Side-chain replacements in a nanobody against a DUF1508 domain

A phenylalanine on a strand, with an aspartate two positions away on either side, is the landmark of this site on a DUF1508 domain-containing protein from Burkholderiales. A helix and the loop after it lie alongside, bringing further aspartates. All structures and binding effects here are computed, and none has been confirmed by experiment.

Target sequence: MIVRFNIDPFEDGQFEYRVTHEGEDLFADAGLSGIEECIAAATDGLGRDAVAAEVAYKGIVSGTYALASLALVSAQIAEHALQTTTAIEEVSHTRDADS

Starting nanobody: QVQLQESGGGLVQAGGSLRLSCAASGGTSTLKAWAWFRQAPGKAREFAAGITGIFGKTDYEDSVKGRFTISRDNAKNTMYLQMNSLKPEDTAVYYCAAKRRGIKYAGDLEDIAEYWGKGTQVTVSS

Predicted starting complex, target first:
């Protein structure tokens, strides 16, 4: 089973996550301090039938990662998720400025 | 520092009812995943019922479906198990287990629970 980690900003500089499969919510939490903490908490709650997770930050997918990668390189995955979303947001602002 | 304490066990006749409680103390966070496991004499511990997370989704072992109802009170950081229509086969030590954050399957708390209670005896006489 491949799940999706849906990570979003939450109140006061905190973060929330929802773990989904085929559009259905499996579990979620809020009040986390960062994207990496969301990845770690979501990974820790996975069942044995999960093999990978797609990581999305603010609705923007940055990658799909095997369970071992989610555990070993969560900081790099979190940074990539942030950079991917930031880059897409920068493109949107550049287009608005050109118009 | 978080401690789980079961209560409500005892001796009951077949067809009777009991309500188990599992109260968490010593922590600042609401526990979001909860389960009851039970162990009959000479048998492996088995999953009975659980709550997976903030959505309140519940899981039950087939042998207890329709007879047992799990619930929680987040303000009291307490989980309950209402056991109706009790059978001699329900005789076991009942353990509560819990985790701060949600999980996909409540039965996985056997392996990944952060906290365990000491157990409460339930005895159902025929």
């Amino acid at each position: 089973m491949i799940v999706r980690f849906n990570i979003d900003p939450f109140e006061d500089g905190q973060f929330e996550y929802r773990v989904t499969h085929e559009g259905e919510d499996l579990f979620a939490d809020a009040g986390l301090s960062g994207i990496e903490e969301c990845i770690a908490a979501a990974t820790d709650g996975l069942g044995r039938d999960a093999v990978a997770a797609e990581v999305a930050y603010k609705g923007i997918v940055s990658g799909t990662y095997a369970l071992a990668s989610l555990a070993l390189v969560s900081a790099q995955i979190a940074e990539h998720a942030l950079q991917t979303t930031t880059a897409i947001e920068e493109v949107s602002h550049t287009r608005d400025a050109d118009s | 520092q978080v401690q789980l304490q079961e209560s409500g066990g005892g001796l009951v006749q077949a067809g009777g009812s009991l309500r188990l409680s599992c109260a968490a103390s010593g922590g600042t966070s609401t526990l979001k995943a909860w389960a009851w496991f039970r162990q009959a004499p000479g048998k492996a511990r088995e999953f009975a019922a659980g709550i997976t997370g903030i959505f309140g989704k519940t899981d039950y072992e087939d042998s207890v479906k329709g007879r047992f109802t799990i619930s929680r009170d987040n303000a009291k950081n307490t989980m309950y198990l209402q056991m109706n229509s009790l059978k001699p086969e329900d005789t076991a030590v009942y353990y509560c287990a819990a985790k701060r954050r949600g999980i996909k399957y409540a039965g996985d708390l056997e392996d990944i629970a952060e906290y365990w209670g000491k157990g409460t005896q339930v005895t159902v006489s025929s």

Numbering runs sequentially along each chain and follows no antibody scheme. The nanobody's binding loops, CDR1 and CDR2, initially meet the target strand around Phe27, while CDR3 also reaches the helix at Asp44 and the loop at Asp49. Every replacement is in the nanobody, and each variant is compared with the parent sequence, the best design up to that point.

1. Lys32 to Arg in CDR1, with Ile112 to Thr in CDR3, is predicted to leave the parent sequence the far better binder. In the parent, Lys32 forms a salt bridge with target Asp29, and Ile112 grazes target Asp44. The variant cannot be placed reliably on the target, so contacts do not explain the loss or assign it to either replacement. Both are dropped.

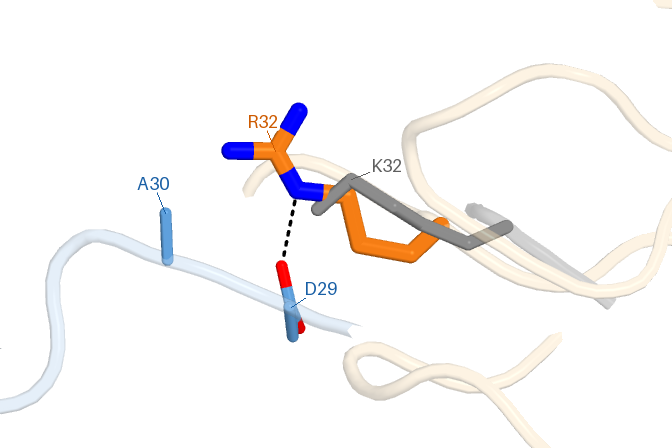
Lys32 to Arg near target Asp29 and Ala30, with the old side chain gray, the new one orange and target residues blue. Dashes in these pictures mark polar contacts in a single prediction; only those that persist from model to model count as bonds in the text.

2. The Phe55 to Leu variant, altered in CDR2, behaves in the model as a compromised binder. Phe55 lies against target Asp25, Phe27 and Ala28. With leucine, no dependable arrangement of the complex emerges, so the cause is unclear. Phe55 stays.

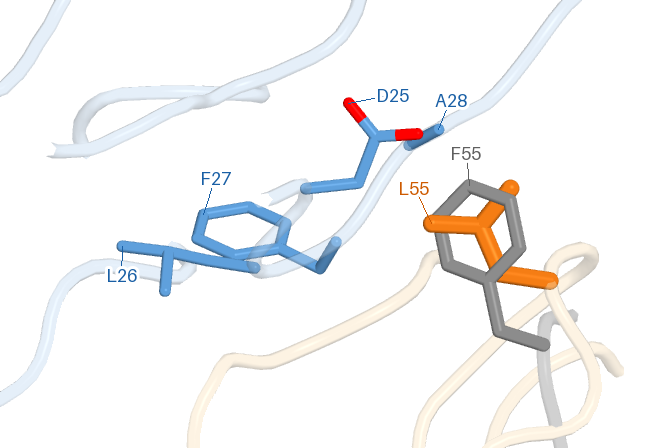
Phe55 to Leu beside target Asp25, Leu26, Phe27 and Ala28.

3. On this prediction, Gly102 to Pro in CDR3 would make binding about the same. Glycine only brushes target Phe27 and Gly45, whereas the proline ring rests against target Phe27 and Asp29. The added contact brings no clear benefit here, and the parent sequence is retained.

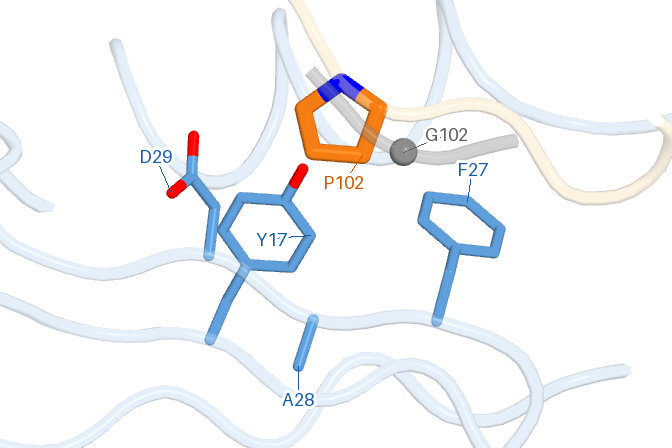
Gly102 to Pro among target Tyr17, Phe27, Ala28 and Asp29.

4. Predicted affinity after Lys32 to Arg and, in CDR3, Lys104 to Gln stands above that of the parent sequence. Arg32 preserves the salt bridge to target Asp29. Gln104 keeps lysine's contact with target Leu26 and its backbone hydrogen bond to Gly45, trades Met1 for Phe27, and adds a hydrogen bond to the Gly47 backbone. A neutral amide may suit this mix of greasy side chains and exposed backbone, though neither replacement is isolated. Nanobody Phe55 meanwhile withdraws from target Asp25 and Phe27. Both replacements are carried forward.

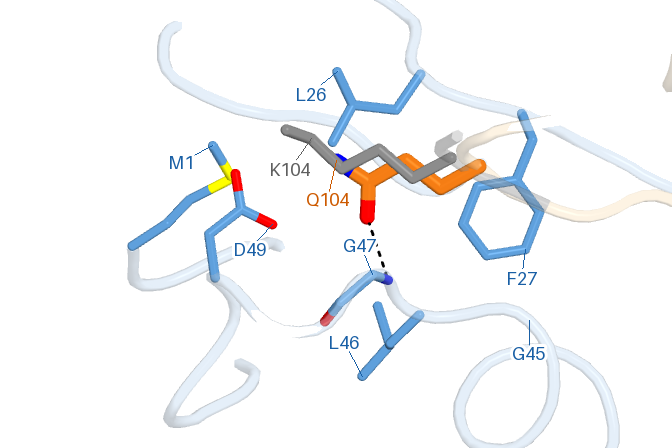
Lys104 to Gln near target Met1, Leu26, Phe27, Gly45 and Gly47.

5. In the Phe55 to Leu variant of this new parent, the modelled bond with the target is stronger. Phe55 now only skims target Ala28, while leucine settles against both Phe27 and Ala28, and nanobody Arg101 gains a hydrogen bond to the target Ala30 backbone. The same replacement lost in variant 2, so its value seems to depend on how the surrounding loops sit. Leu55 is kept.

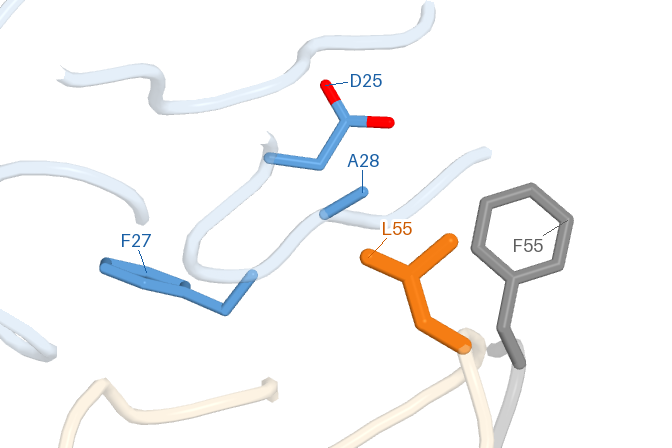
Phe55 to Leu beside target Asp25, Phe27 and Ala28.

6. With Ile103 to Gln in CDR3, the nanobody is predicted to bind much less tightly. Isoleucine lies against target Gly45. Glutamine does too, and adds a hydrogen bond to its backbone, but nanobody Arg101 loses contact with target Asp29, and Gln104 sits less closely against target Gly47. The new bond probably fails to repay the disturbance to its neighbours. Ile103 stays.

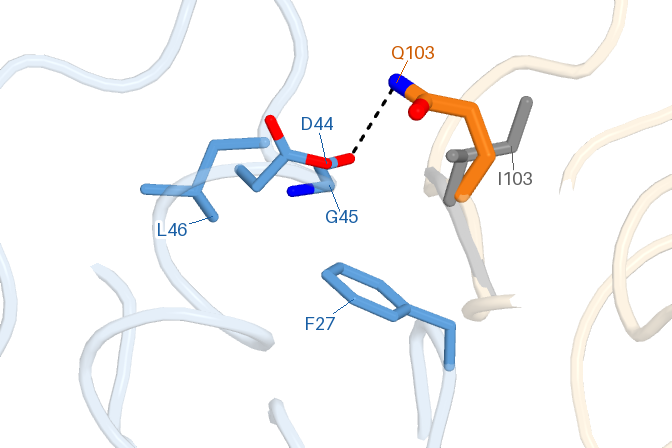
Ile103 to Gln near target Phe27, Asp44, Gly45 and Leu46.

7. If Gly102 to Ser and Gln104 to Leu go ahead, the parent sequence is expected to remain much the better binder. Serine adds hydrogen bonds to target Ala28 and Asp29. Leucine keeps the contacts with target Leu26, Phe27 and Gly45, but gives up Leu46 and Gly47, having no amide to bond with the Gly47 backbone. That is a plausible cost, although serine may contribute. Neither is kept.

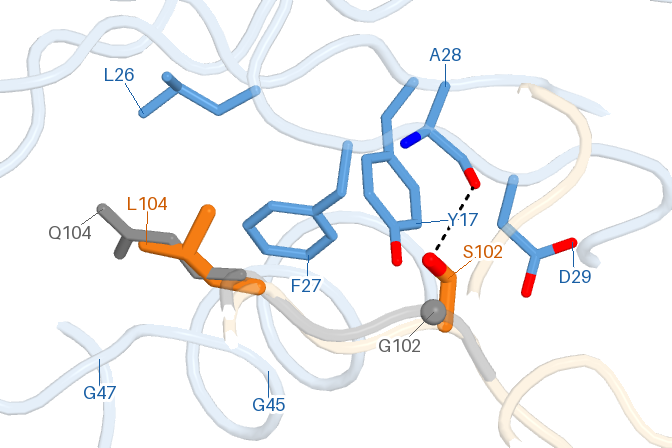
Gln104 to Leu and Gly102 to Ser near target Leu26, Phe27, Ala28, Asp29, Gly45 and Gly47.

8. The Gly102 to Pro variant now behaves in the model as an improved binder. Proline again replaces glancing contacts with firmer ones on target Phe27 and Asp29. This time nanobody Ile54 also gains a backbone hydrogen bond with target Ala28, although Leu55 leaves target Phe27 and Arg101 leaves target Asp29 and Ala30. Proline restricts the backbone and may steady a loop shape that suits this parent better than that of variant 3. Pro102 is carried forward.

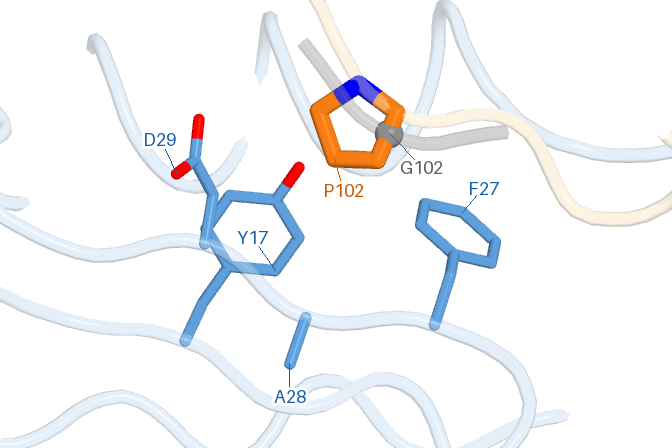
Gly102 to Pro among target Tyr17, Phe27, Ala28 and Asp29.

9. On this prediction, Gly53 to Ile in CDR2 would make binding essentially no different. Either residue merely grazes target Ala28, so the added bulk finds little to grip. Nanobody Leu55 regains target Phe27 while Ile54 loses its backbone hydrogen bond, changes that may offset each other. Gly53 stays.

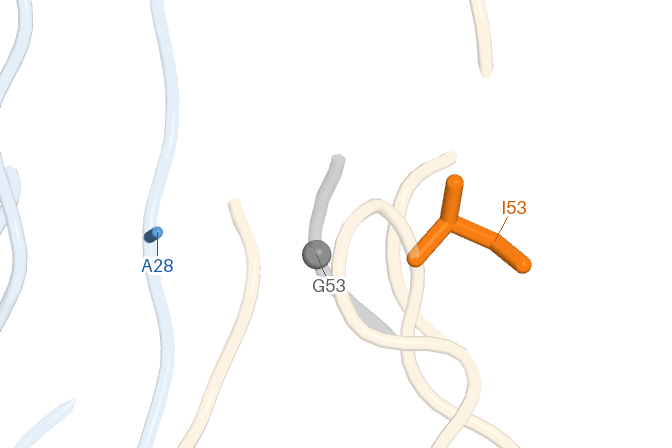
Gly53 to Ile beside target Ala28.

10. Computed affinity after Arg32 to Phe stands roughly level with that of the parent sequence. The salt bridge to target Asp29 disappears, phenylalanine finds no lasting partner, and nanobody Ile54 parts from target Ala28. Gains elsewhere may compensate: nanobody Leu55, Arg101 and Gln104 reach target Phe27, Leu32 and Leu46, respectively. Arg32 is retained.

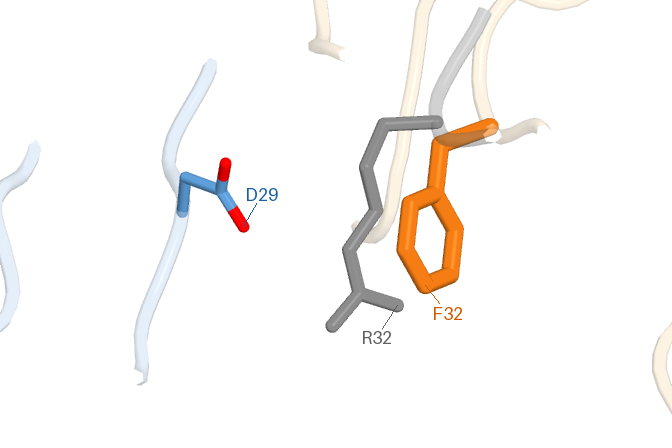
Arg32 to Phe near target Asp29.

11. In the Arg101 to Phe variant, altered in CDR3, the predicted bond with the target is weaker. Arginine rests against Ala41 on the target helix, whereas phenylalanine holds no steady contact. A long, flexible, positive side chain probably suits this acidic neighbourhood better than a rigid neutral ring. Arg101 stays.

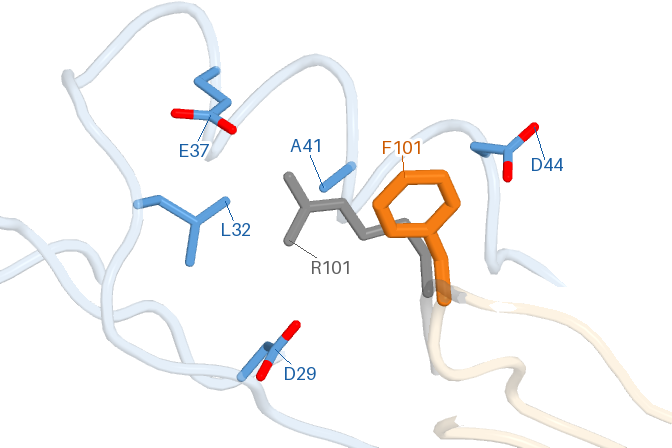
Arg101 to Phe near target Asp29, Leu32, Glu37, Ala41 and Asp44.

12. With Ile54 to Pro in CDR2 and Tyr105 to Leu in CDR3, the modelled nanobody binds far less tightly. Proline still touches target Ala28 and Asp29 but loses the backbone hydrogen bond to Ala28, perhaps because it lacks an amide hydrogen. Tyrosine lies against target Gly47 and Asp49 and hydrogen bonds to the latter, while leucine hardly reaches Gly47. Either loss could matter, and both replacements are discarded.

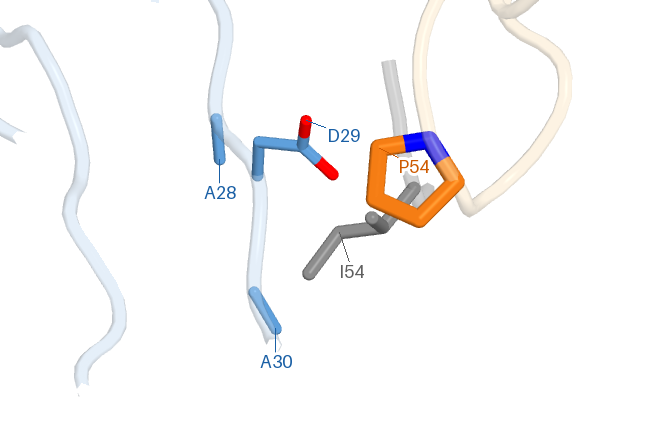
Ile54 to Pro beside target Ala28, Asp29 and Ala30.

13. If Arg32 to Asn and Leu55 to Ile go ahead, the parent sequence is expected to be the better binder. Asparagine is shorter than arginine and uncharged, and it loses target Asp29. Ile55 gives up leucine's faint touch on target Asp25, and nanobody Ile54 separates from target Ala28. Hold on the strand seems to slacken, but the blame cannot be divided. Neither is kept.

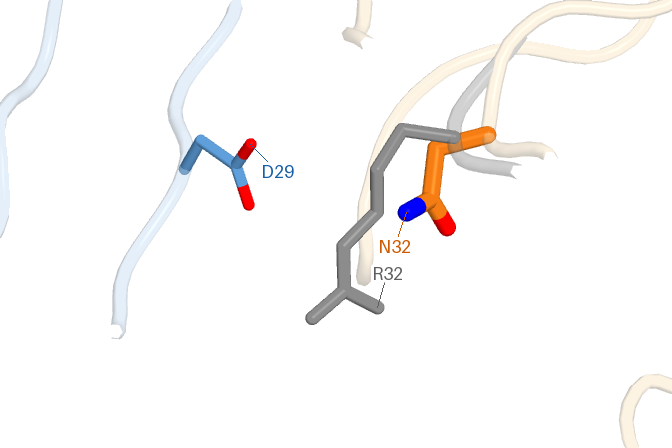
Arg32 to Asn near target Asp29.

14. The Arg32 to Ile variant behaves in the prediction as a compromised binder. Isoleucine loses the salt bridge to target Asp29, and nanobody Ile54 loses its backbone bond to target Ala28. Phenylalanine shed both without a net penalty in variant 10, so the bridge seems useful but dispensable. The new CDR3 contacts seen there are absent here, which may account for the difference. Arg32 stays.

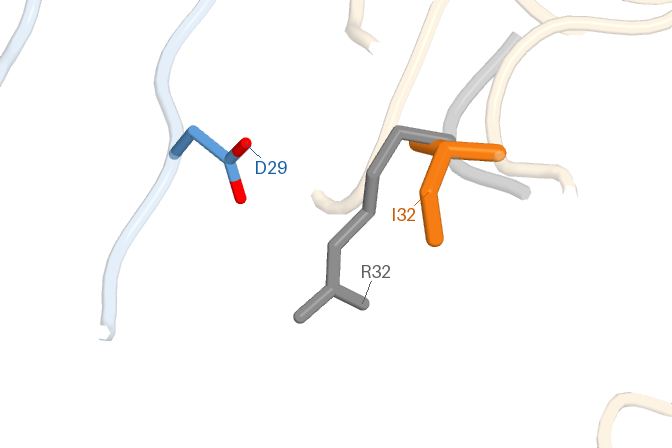
Arg32 to Ile near target Asp29.

15. On this prediction, Tyr105 to Leu alone would make binding weaker. Contact with target Asp49 disappears, including the hydrogen bond, and Gly47 is only brushed. With nothing else shifting, the ring's reach and its hydroxyl are the likely assets. The loss is smaller than in variant 12, suggesting that Pro54 adds a cost of its own. Tyr105 stays.

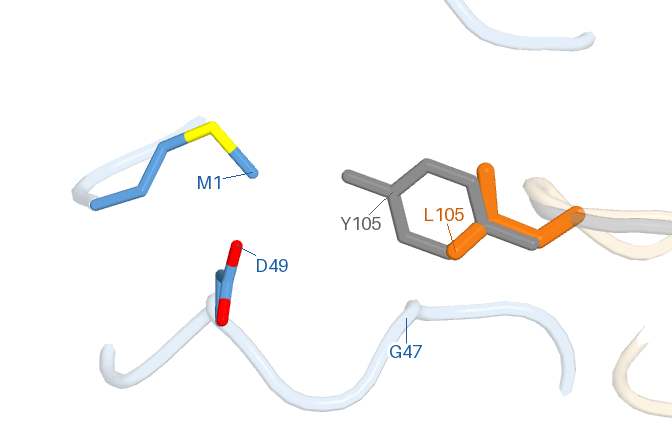
Tyr105 to Leu near target Met1, Gly47 and Asp49.

16. Predicted affinity after Trp34 to Met in CDR1 and Lys99 to Arg in CDR3 stands above that of the parent sequence. Neither residue at position 34 steadily touches the target. Arg99 keeps lysine's salt bridge to target Asp44, and nanobody Arg101 now joins it there. Leu55 regains target Phe27, while Ile54 loses its backbone bond and Ile103 eases off target Gly45. Better charge pairing is a reasonable explanation, but Met34 could help indirectly by reshaping the loops. Both are carried forward.

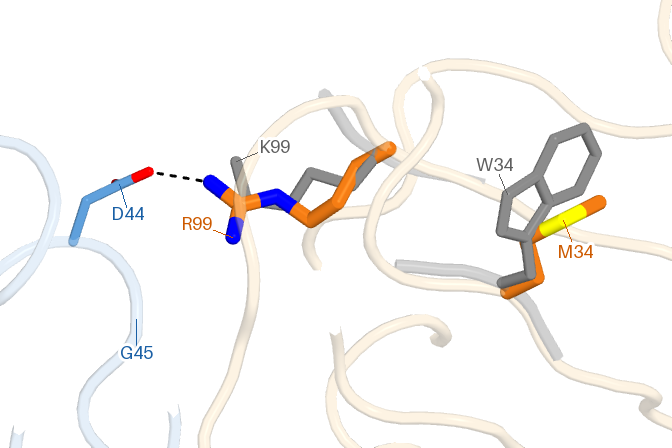
Lys99 to Arg and Trp34 to Met, with target Asp44 and Gly45.

17. In the variant with Ile54 to Val and Ile103 to Lys, the computed bond with the target is much weaker. Valine keeps target Ala28, restores the backbone bond to it and adds Asp29. Lysine, replacing a lightly touching isoleucine, hydrogen bonds to the backbone of target Asp44 and Leu46. Nanobody Leu55 loses target Phe27, but the contacts otherwise do little to explain the drop. Variant 6 casts suspicion on a polar residue at 103, though valine is not cleared. Both are dropped.

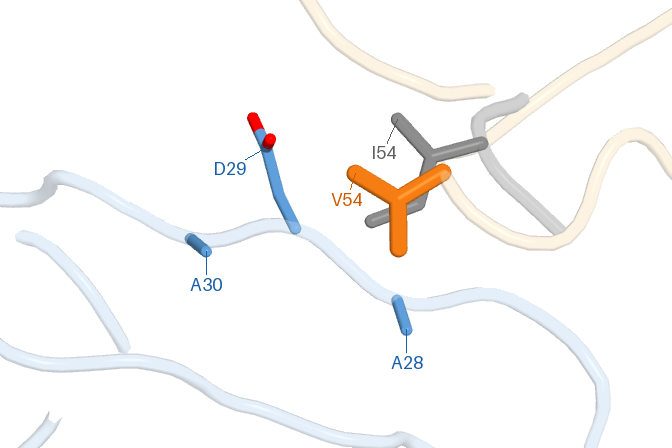
Ile54 to Val beside target Ala28, Asp29 and Ala30.

The best design overall is variant 16, carrying Arg32, Met34, Leu55, Arg99, Pro102 and Gln104. It is predicted to bind far better than the starting nanobody, through a confidently modelled interface.

Final nanobody: QVQLQESGGGLVQAGGSLRLSCAASGGTSTLRAMAWFRQAPGKAREFAAGITGILGKTDYEDSVKGRFTISRDNAKNTMYLQMNSLKPEDTAVYYCAARRRPIQYAGDLEDIAEYWGKGTQVTVSS

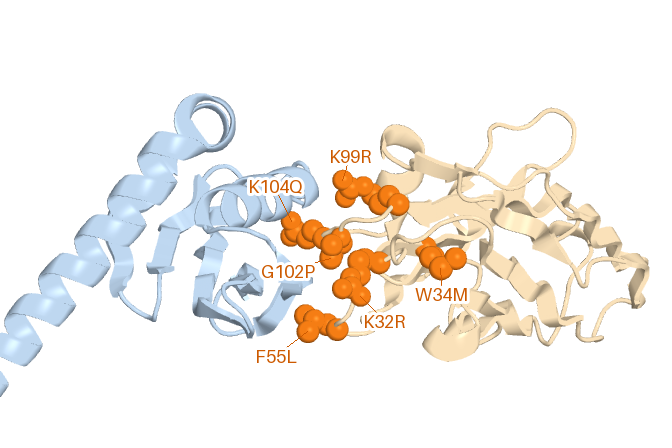
The whole final complex, with the target pale blue, the nanobody pale orange and side chains that differ from the start as orange spheres.

The predictions favor positive side chains facing the target's aspartates: nanobody Arg99 and Arg101 at Asp44 and, less strictly, Arg32 at Asp29. Along the strand they favor compact nonpolar residues, with nanobody Ile54, Leu55 and Pro102 covering target Phe27 and Ala28, although the last two help only once other replacements are in place. Nanobody Lys57 adds a hydrogen bond to the target Asp25 backbone. At the target loop, they favor Gln104 for backbone bonding with Gly45 and Gly47, and Tyr105 for reaching Asp49.

They disfavor Ile at nanobody position 32, Phe at 101, Gln at 103 and Leu at 105. Pro54, Lys103, Leu104 and Thr112 are suspect but appear only alongside other replacements. Extra hydrogen bonds do not in themselves improve predicted binding here, so the models favor keeping position 103 nonpolar and judging each replacement by what its neighbours gain or lose.